A lone aspartate sits among lysines on one face of a YolD-like family protein from Bacillaceae. That face, built from strands, a proline-glycine turn and a patch of hydrophobic side chains, is the target of an antibody Fv.

Target: MVQDRGSIKWTSLMLPEHVELLKSIWTEDTKVKKPLLDEQELELINSRLMEAYQHKQPIQITYYKHAQLVEAKGIIKKLEQHNSKVFIKKPGGDLIAINFYDICSVN

Starting design: VH: EVQLQQSGTVLARPGASVKMSCEASGYTFTFSSIHWLKKRPGQGLEWIGTILLFLNDPSYNQRFKGKAKLTAVTSTSTAYMELSSLTNEDSAVYYCTRRVVSEDGDYIKTYWGQGTTLTVSS VL: DIQMTQTTSSLSASLGDRVTISCRASQDIGKELTWYQQKPDGTVKLLIYYASKLQSGVPSRFSGSGSGTDYSLTISNLEQEDVANYFCQQSNSDVITFGGGTKLEIK

Predicted structure:
Amino acid sequence: MVQDRGSIKWTSLMLPEHVELLKSIWTEDTKVKKPLLDEQELELINSRLMEAYQHKQPIQITYYKHAQLVEAKGIIKKLEQHNSKVFIKKPGGDLIAINFYDICSVN
Amino acid sequence: EVQLQQSGTVLARPGASVKMSCEASGYTFTFSSIHWLKKRPGQGLEWIGTILLFLNDPSYNQRFKGKAKLTAVTSTSTAYMELSSLTNEDSAVYYCTRRVVSEDGDYIKTYWGQGTTLTVSS
Amino acid sequence: DIQMTQTTSSLSASLGDRVTISCRASQDIGKELTWYQQKPDGTVKLLIYYASKLQSGVPSRFSGSGSGTDYSLTISNLEQEDVANYFCQQSNSDVITFGGGTKLEIK
């Protein structure tokens, strides 16, 4: 558990570099770090993608993009193994490509 | 520069069919979609459907299933829309639009055709 | 279908003004909202995508905001070239839908 009360103590003797560090921490709190998946988690995702692709099942994918987690719904239309790309047709018919290693979960 | 060139004005009678085209100049069609839109005077835009050229895979607004048929020819970079069993409700300006998407999925540019006017009259 | 409502159909403002155009969705659209500008000659330009991201080549006096069901386009420091019809589009659902538009005029 992180104690927020440390920020109140700066009213006494805060160095300029401590102020800049606190501002940096606050700014980074709005960004999401890329989740690290182990091999077992990646294999589970691969299995579910292959199953959804083979049976043309709708899926929902959560993936990392531009320091945020993003969701996409749709039907997998193509899997490019050599480029690690999953192509999904979204509602409304647009096609997007997601890098397999950016995927965090599949429903 | 990329442009979308749509086919010319069509005059048709009720019950007929019409096929209009949307030609994209200048580059690959593979990571983009062509959307077809209907605009009647005094009304908002209606989405008819979208076609993925690379996969030749249309998606339709349910209201236009059976009315519109979307196809594409990759070698000529041309998308087509056929409207069947025309009525005067089909009189409208029809637009095609194309979105260019980066490899990371961000939209880069959107292009609109000039529109094709269809008039259905008895 | 998701209904997109722009309650203001026309808006008059003076050069240099700041105007805000609203767009409301009948249900949450997850920031899958695009703003377009249609000039009097009929040409259409994408201004904002994903609710708030400025399209390349669009002046920074245009900005977008909102989430859930409520979205806004703001034009700062109005110029004569901003006379146009502005409409929103959602792409969250299987059926893409558009707002009715807001015509902007300069007094």

All structures and outcomes here come from computation, and none from measurement. Numbering is sequential along each chain.

In the starting model, heavy-chain Ser33, His35, Arg99 and Tyr107 surround the target's Asp94, while acidic residues from both chains pair with target lysines. Each step modifies the baseline, the best design so far, and only replacements that improve on it are carried forward.

The first step is heavy-chain G105E + light-chain S93Y. The glycine grazes target Lys65, and the serine grazes the turn at Pro91 and Gly92. On this prediction, the pair would make binding much weaker. No reliable pose emerges; either larger side chain may be hard to accommodate.

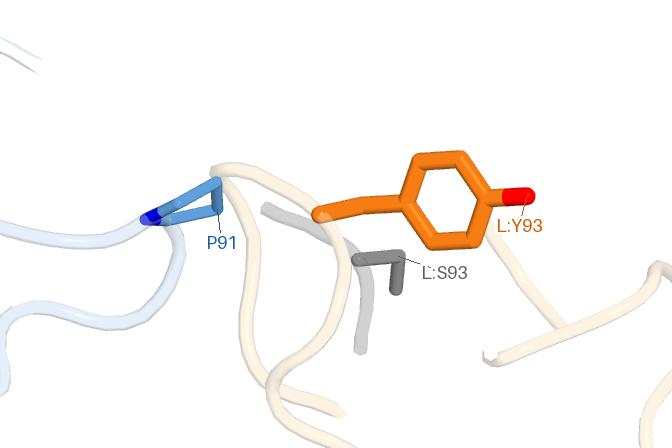
Light-chain S93Y beside target Pro91, with the old side chain gray, the new one orange and the target blue. Here and below, any dashes link polar atoms that lie close in one sampled model; only those that persist from model to model count as bonds in the text.

Light-chain D94L replaces an aspartate that brushes target Pro91 and Gly92. Against the baseline, it likely loses on binding. Leucine touches the same residues just as lightly, so the contacts do not explain the loss.

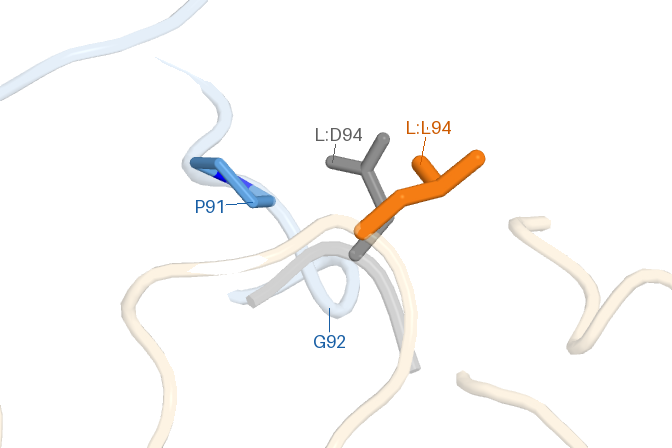
Light-chain D94L beside target Pro91 and Gly92.

Heavy-chain L52F changes a leucine resting against target Lys89, Asp94 and Leu95. After this replacement, predicted affinity is much lower. The complex cannot be modelled with confidence, perhaps because a rigid ring is too large for the leucine's space.

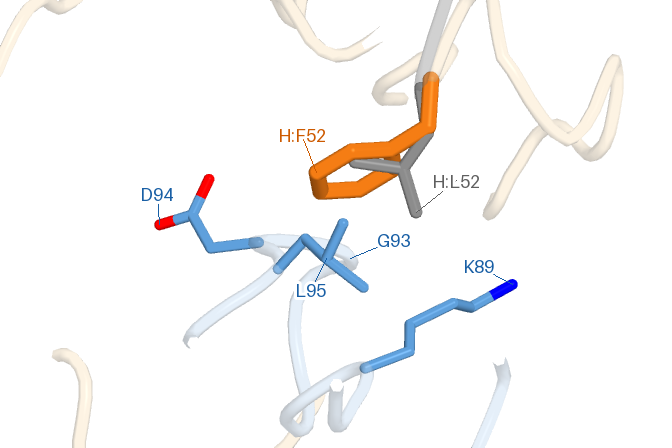
Heavy-chain L52F laid onto the baseline pose, with target Lys89, Asp94 and Leu95.

Light-chain E32I replaces the glutamate that forms a salt bridge with target Lys90. In short, the prediction is much worse. No dependable pose remains. Isoleucine cannot balance a lysine's charge, which suggests that the ion pair matters.

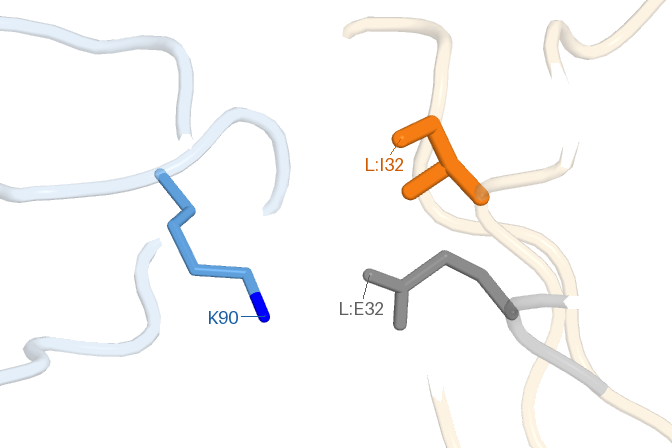
Light-chain E32I beside target Lys90.

Heavy-chain L52P + Y107W alters the leucine lying against target Lys89, Asp94 and Leu95, and a tyrosine hydrogen-bonded to that aspartate. As modelled, the pair would weaken binding. Its placement is uncertain. Proline may distort the loop, and tryptophan lacks the hydroxyl, but their effects cannot be separated.

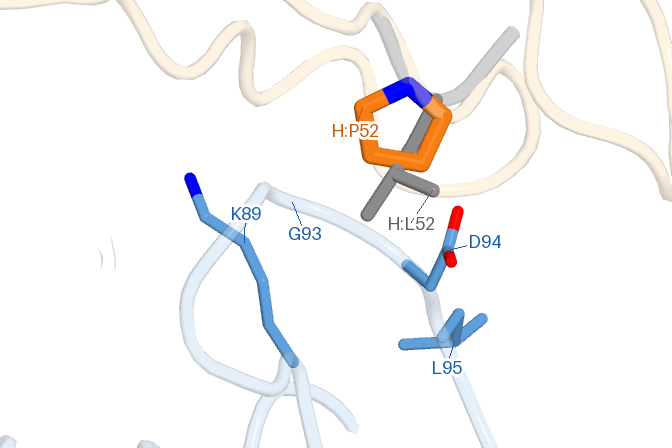
Heavy-chain L52P laid onto the baseline pose, with target Lys89, Asp94 and Leu95.

Heavy-chain Y107E + light-chain I96T changes the same partner of target Asp94, along with an isoleucine covering target Gly92. The pair is expected to lose heavily to the baseline. No clear pose results. A carboxylate near the aspartate could repel it, and threonine offers the turn less nonpolar surface.

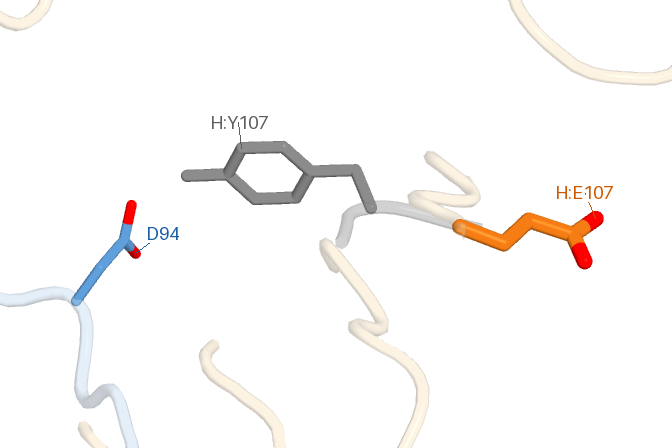
Heavy-chain Y107E laid onto the baseline pose, with target Asp94.

Heavy-chain D57Q + S59E replaces an aspartate paired with target Lys77 and Lys89, and a serine hydrogen-bonded to the latter. Computed affinity afterward is far lower, and the geometry is unresolved. The loop keeps its net charge, so where the acid sits may matter more than its presence.

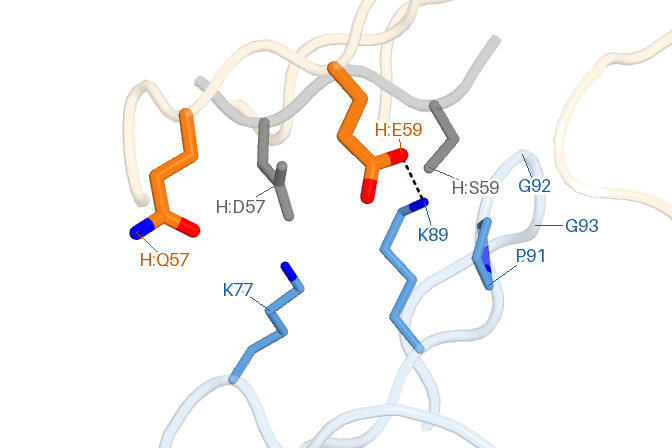
Heavy-chain D57Q + S59E near target Lys77 and Lys89.

Heavy-chain L55Y + G105W changes two marginal contacts, the leucine's with target Lys77 and Leu95 and the glycine's with Lys65. The predicted verdict is much worse. The Fv finds no convincing position, possibly because one or both rings crowd the rim of the interface.

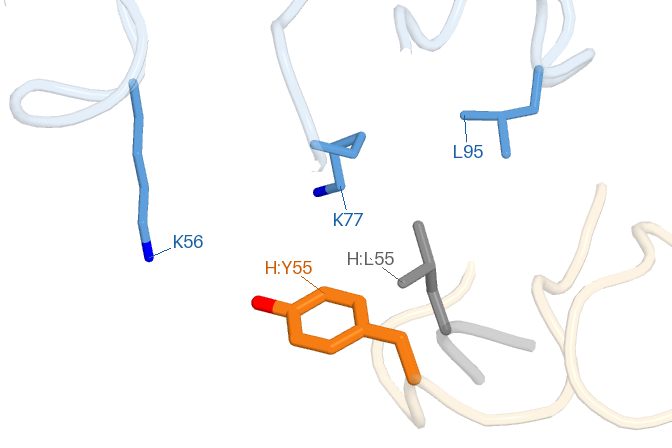
Heavy-chain L55Y laid onto the baseline pose, with target Lys56, Lys77 and Leu95.

Heavy-chain F31L + S33A replaces a ring lying against target Phe87 and a hydroxyl bonded to target Asp94. By this calculation, binding would be far weaker. No trustworthy structure shows why, although losing either the aromatic contact or the hydrogen bond could contribute.

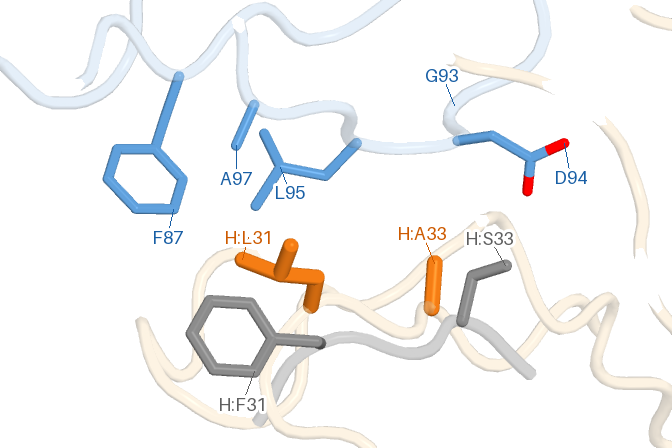
Heavy-chain F31L + S33A near target Phe87, Asp94 and Leu95.

In heavy-chain T30D + light-chain S91T, the original threonine has no persistent target contact and the serine skims target Pro91. Against the baseline, the pair likely wins on binding, and both are carried forward. The new aspartate also lacks a persistent contact, while the new threonine grazes target Lys90. Elsewhere, heavy-chain Glu103 gains a backbone hydrogen bond to target Lys85, and heavy-chain Tyr107 loses its bond to target Asp94. Added negative charge may suit this lysine-rich face, but neither replacement can be credited alone.

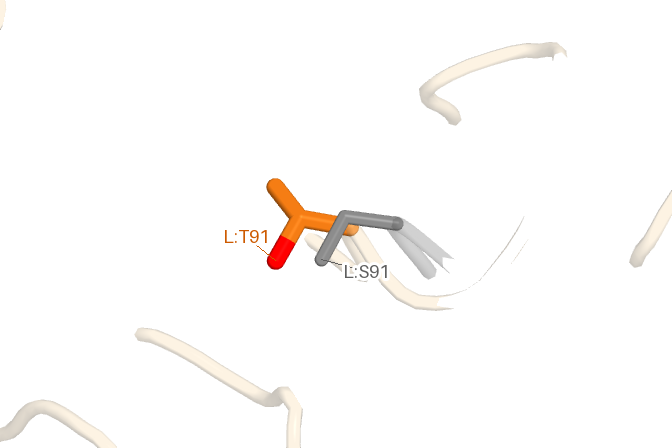
Light-chain S91T, with no target residue close enough to draw.

Light-chain N92Y + D94L changes an asparagine with no lasting contact and an aspartate that now rests on target Pro91. After this step, predicted affinity is lower. Leucine keeps the proline contact and the new tyrosine hydrogen-bonds to target Lys73. Heavy-chain Tyr107 regains target Asp94, while heavy-chain Leu55 loses its packing against target Lys77. The added bonds apparently do not repay the costs.

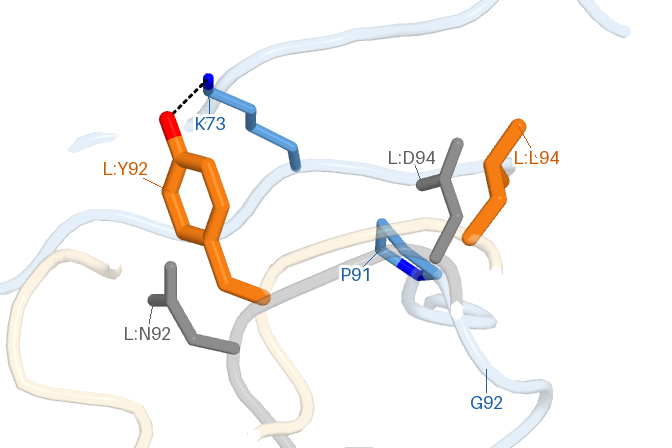
Light-chain N92Y + D94L near target Lys73, Pro91 and Gly92.

Heavy-chain S59Y replaces the serine hydrogen-bonded to target Lys89. Put briefly, the forecast is far worse. No settled pose appears. Together with the earlier step that placed glutamate here, this suggests room for only a small side chain.

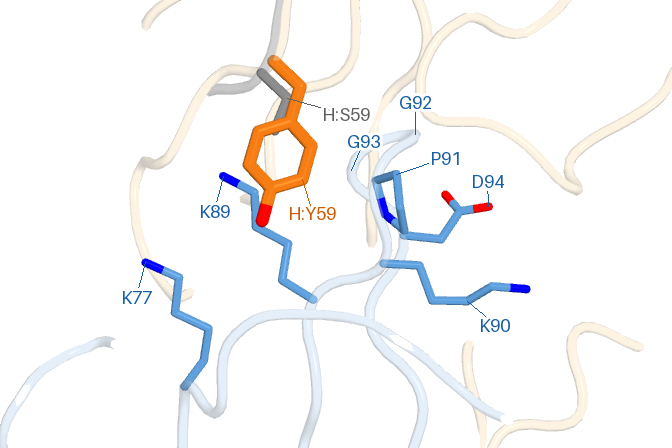
Heavy-chain S59Y laid onto the baseline pose, with target Lys77 and Lys89 through Asp94.

Heavy-chain P58I changes a proline whose backbone hydrogen-bonds to target Lys89. On this prediction, it would make binding stronger, and it joins the baseline. Isoleucine makes no consistent target contact, but the pose shifts. Heavy-chain Phe54 settles against target Phe87 and Leu95, and heavy-chain Leu55 against target Lys78. Heavy-chain Ser33 and His35 release target Asp94, and heavy-chain Trp47 leaves target Gly92. Removing proline's constraint may let CDR-H2 reach the hydrophobic patch.

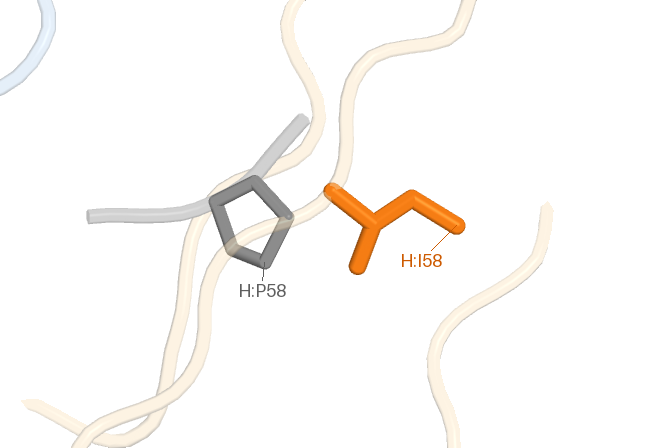
Heavy-chain P58I, with no target residue close enough to draw.

Heavy-chain R99Q replaces the arginine that lies against target Asp94 and pairs with its charge. It likely loses to the baseline by a wide margin, and yields no reliable pose. Glutamine can donate hydrogen bonds but is shorter and neutral, so charge and reach probably matter.

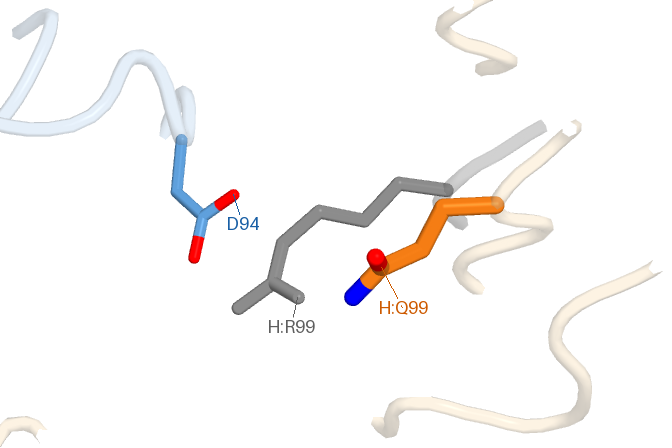
Heavy-chain R99Q laid onto the baseline pose, with target Asp94.

Light-chain V95P alters a valine with no regular target contact. Afterward, the expected affinity is much lower. Proline has none either, yet the interface rearranges: heavy-chain His35 gains target Gly92 and heavy-chain Leu52 and Ser59 gain target Lys89, while heavy-chain Leu55 loses packing against target Lys78, as do heavy-chain Arg99 and Val101 against target Asp94. Proline may reshape CDR-L3 and so tilt the Fv.

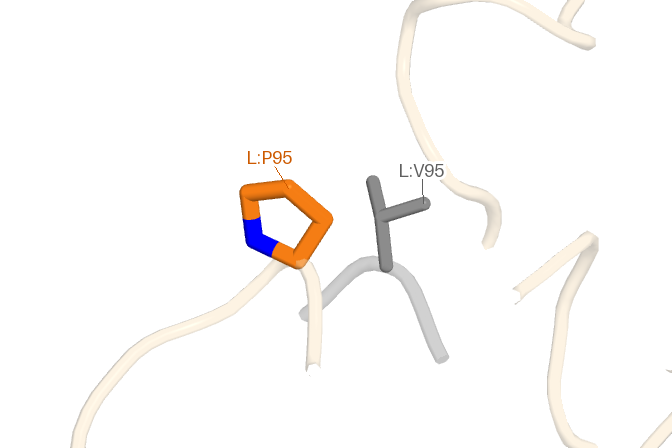
Light-chain V95P, with no target residue close enough to draw.

Light-chain I96V shortens the side chain covering target Gly92 by one carbon. The computed verdict is much worse. Valine still meets the glycine, and heavy-chain Ser33 and His35 regain target Asp94, but heavy-chain Glu103 loses its backbone bond and packing with target Ala97. Isoleucine may be a spacer that keeps distant contacts aligned.

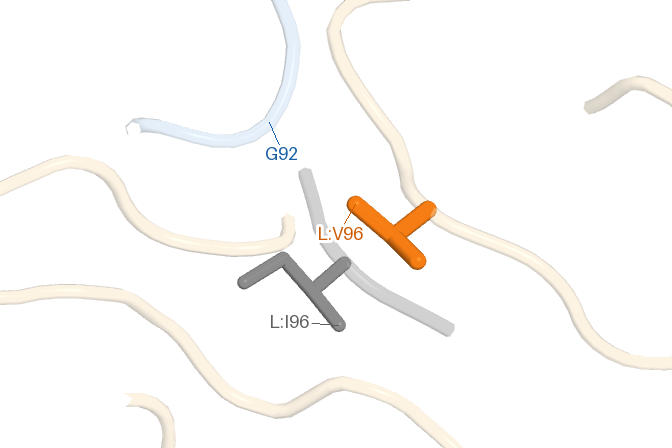
Light-chain I96V beside target Gly92.

Light-chain D94L + I96V changes the aspartate skimming target Pro91 and Gly92 and the isoleucine covering that glycine. As modelled, the pair would make binding much weaker. Leucine now rests on the glycine, valine scarcely reaches it, and light-chain Ser93 loses its backbone bond to it. Heavy-chain Ser59 regains target Lys89, but the new contacts seem not to compensate.

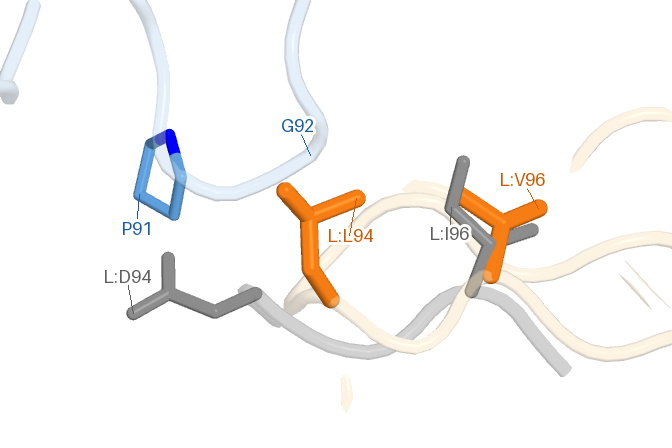
Light-chain D94L + I96V beside target Pro91 and Gly92.

The best design carries heavy-chain T30D + P58I and light-chain S91T. It is predicted to bind far better than the start, with moderate confidence in the modelled interface.

Final design: VH: EVQLQQSGTVLARPGASVKMSCEASGYTFDFSSIHWLKKRPGQGLEWIGTILLFLNDISYNQRFKGKAKLTAVTSTSTAYMELSSLTNEDSAVYYCTRRVVSEDGDYIKTYWGQGTTLTVSS VL: DIQMTQTTSSLSASLGDRVTISCRASQDIGKELTWYQQKPDGTVKLLIYYASKLQSGVPSRFSGSGSGTDYSLTISNLEQEDVANYFCQQTNSDVITFGGGTKLEIK

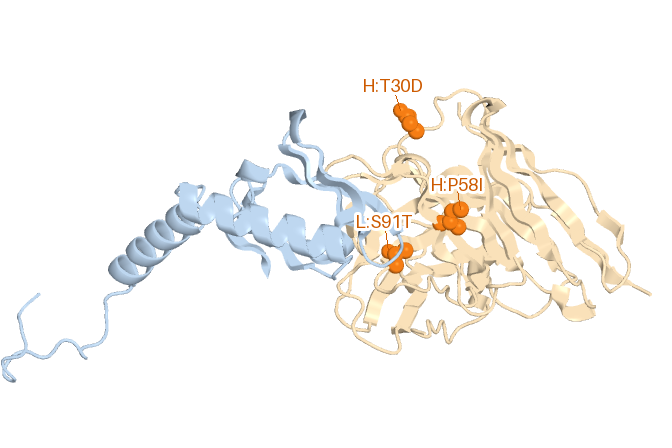
The final complex, with the target pale blue, the binder pale orange and side chains that differ from the start as orange spheres.

The predictions favor precisely placed charges: heavy-chain Arg99 against target Asp94, and acids against the target's lysines. Heavy-chain Asp57 meets Lys77 and Lys89, heavy-chain Glu103 meets Lys85, heavy-chain Asp106 meets Lys65, and light-chain Glu32 meets Lys90. They also favor nonpolar heavy-chain Leu52, Phe54 and Leu55 over the target patch around Phe87 and Leu95, with isoleucine rather than proline at heavy-chain position 58. Light-chain Ile96 covers target Gly92, and backbone bonds tie light-chain Ser93 to that glycine and heavy-chain Glu103 to target Ala97.

They disfavor removing the charge from heavy-chain Arg99 or light-chain Glu32, aromatic rings at heavy-chain positions 52 and 59, and, in the light chain, leucine at 94, proline at 95 or a smaller residue at 96. Extra hydrogen bonds to the target's aspartate appear less valuable than keeping its salt bridge and the packing along the neighboring strands.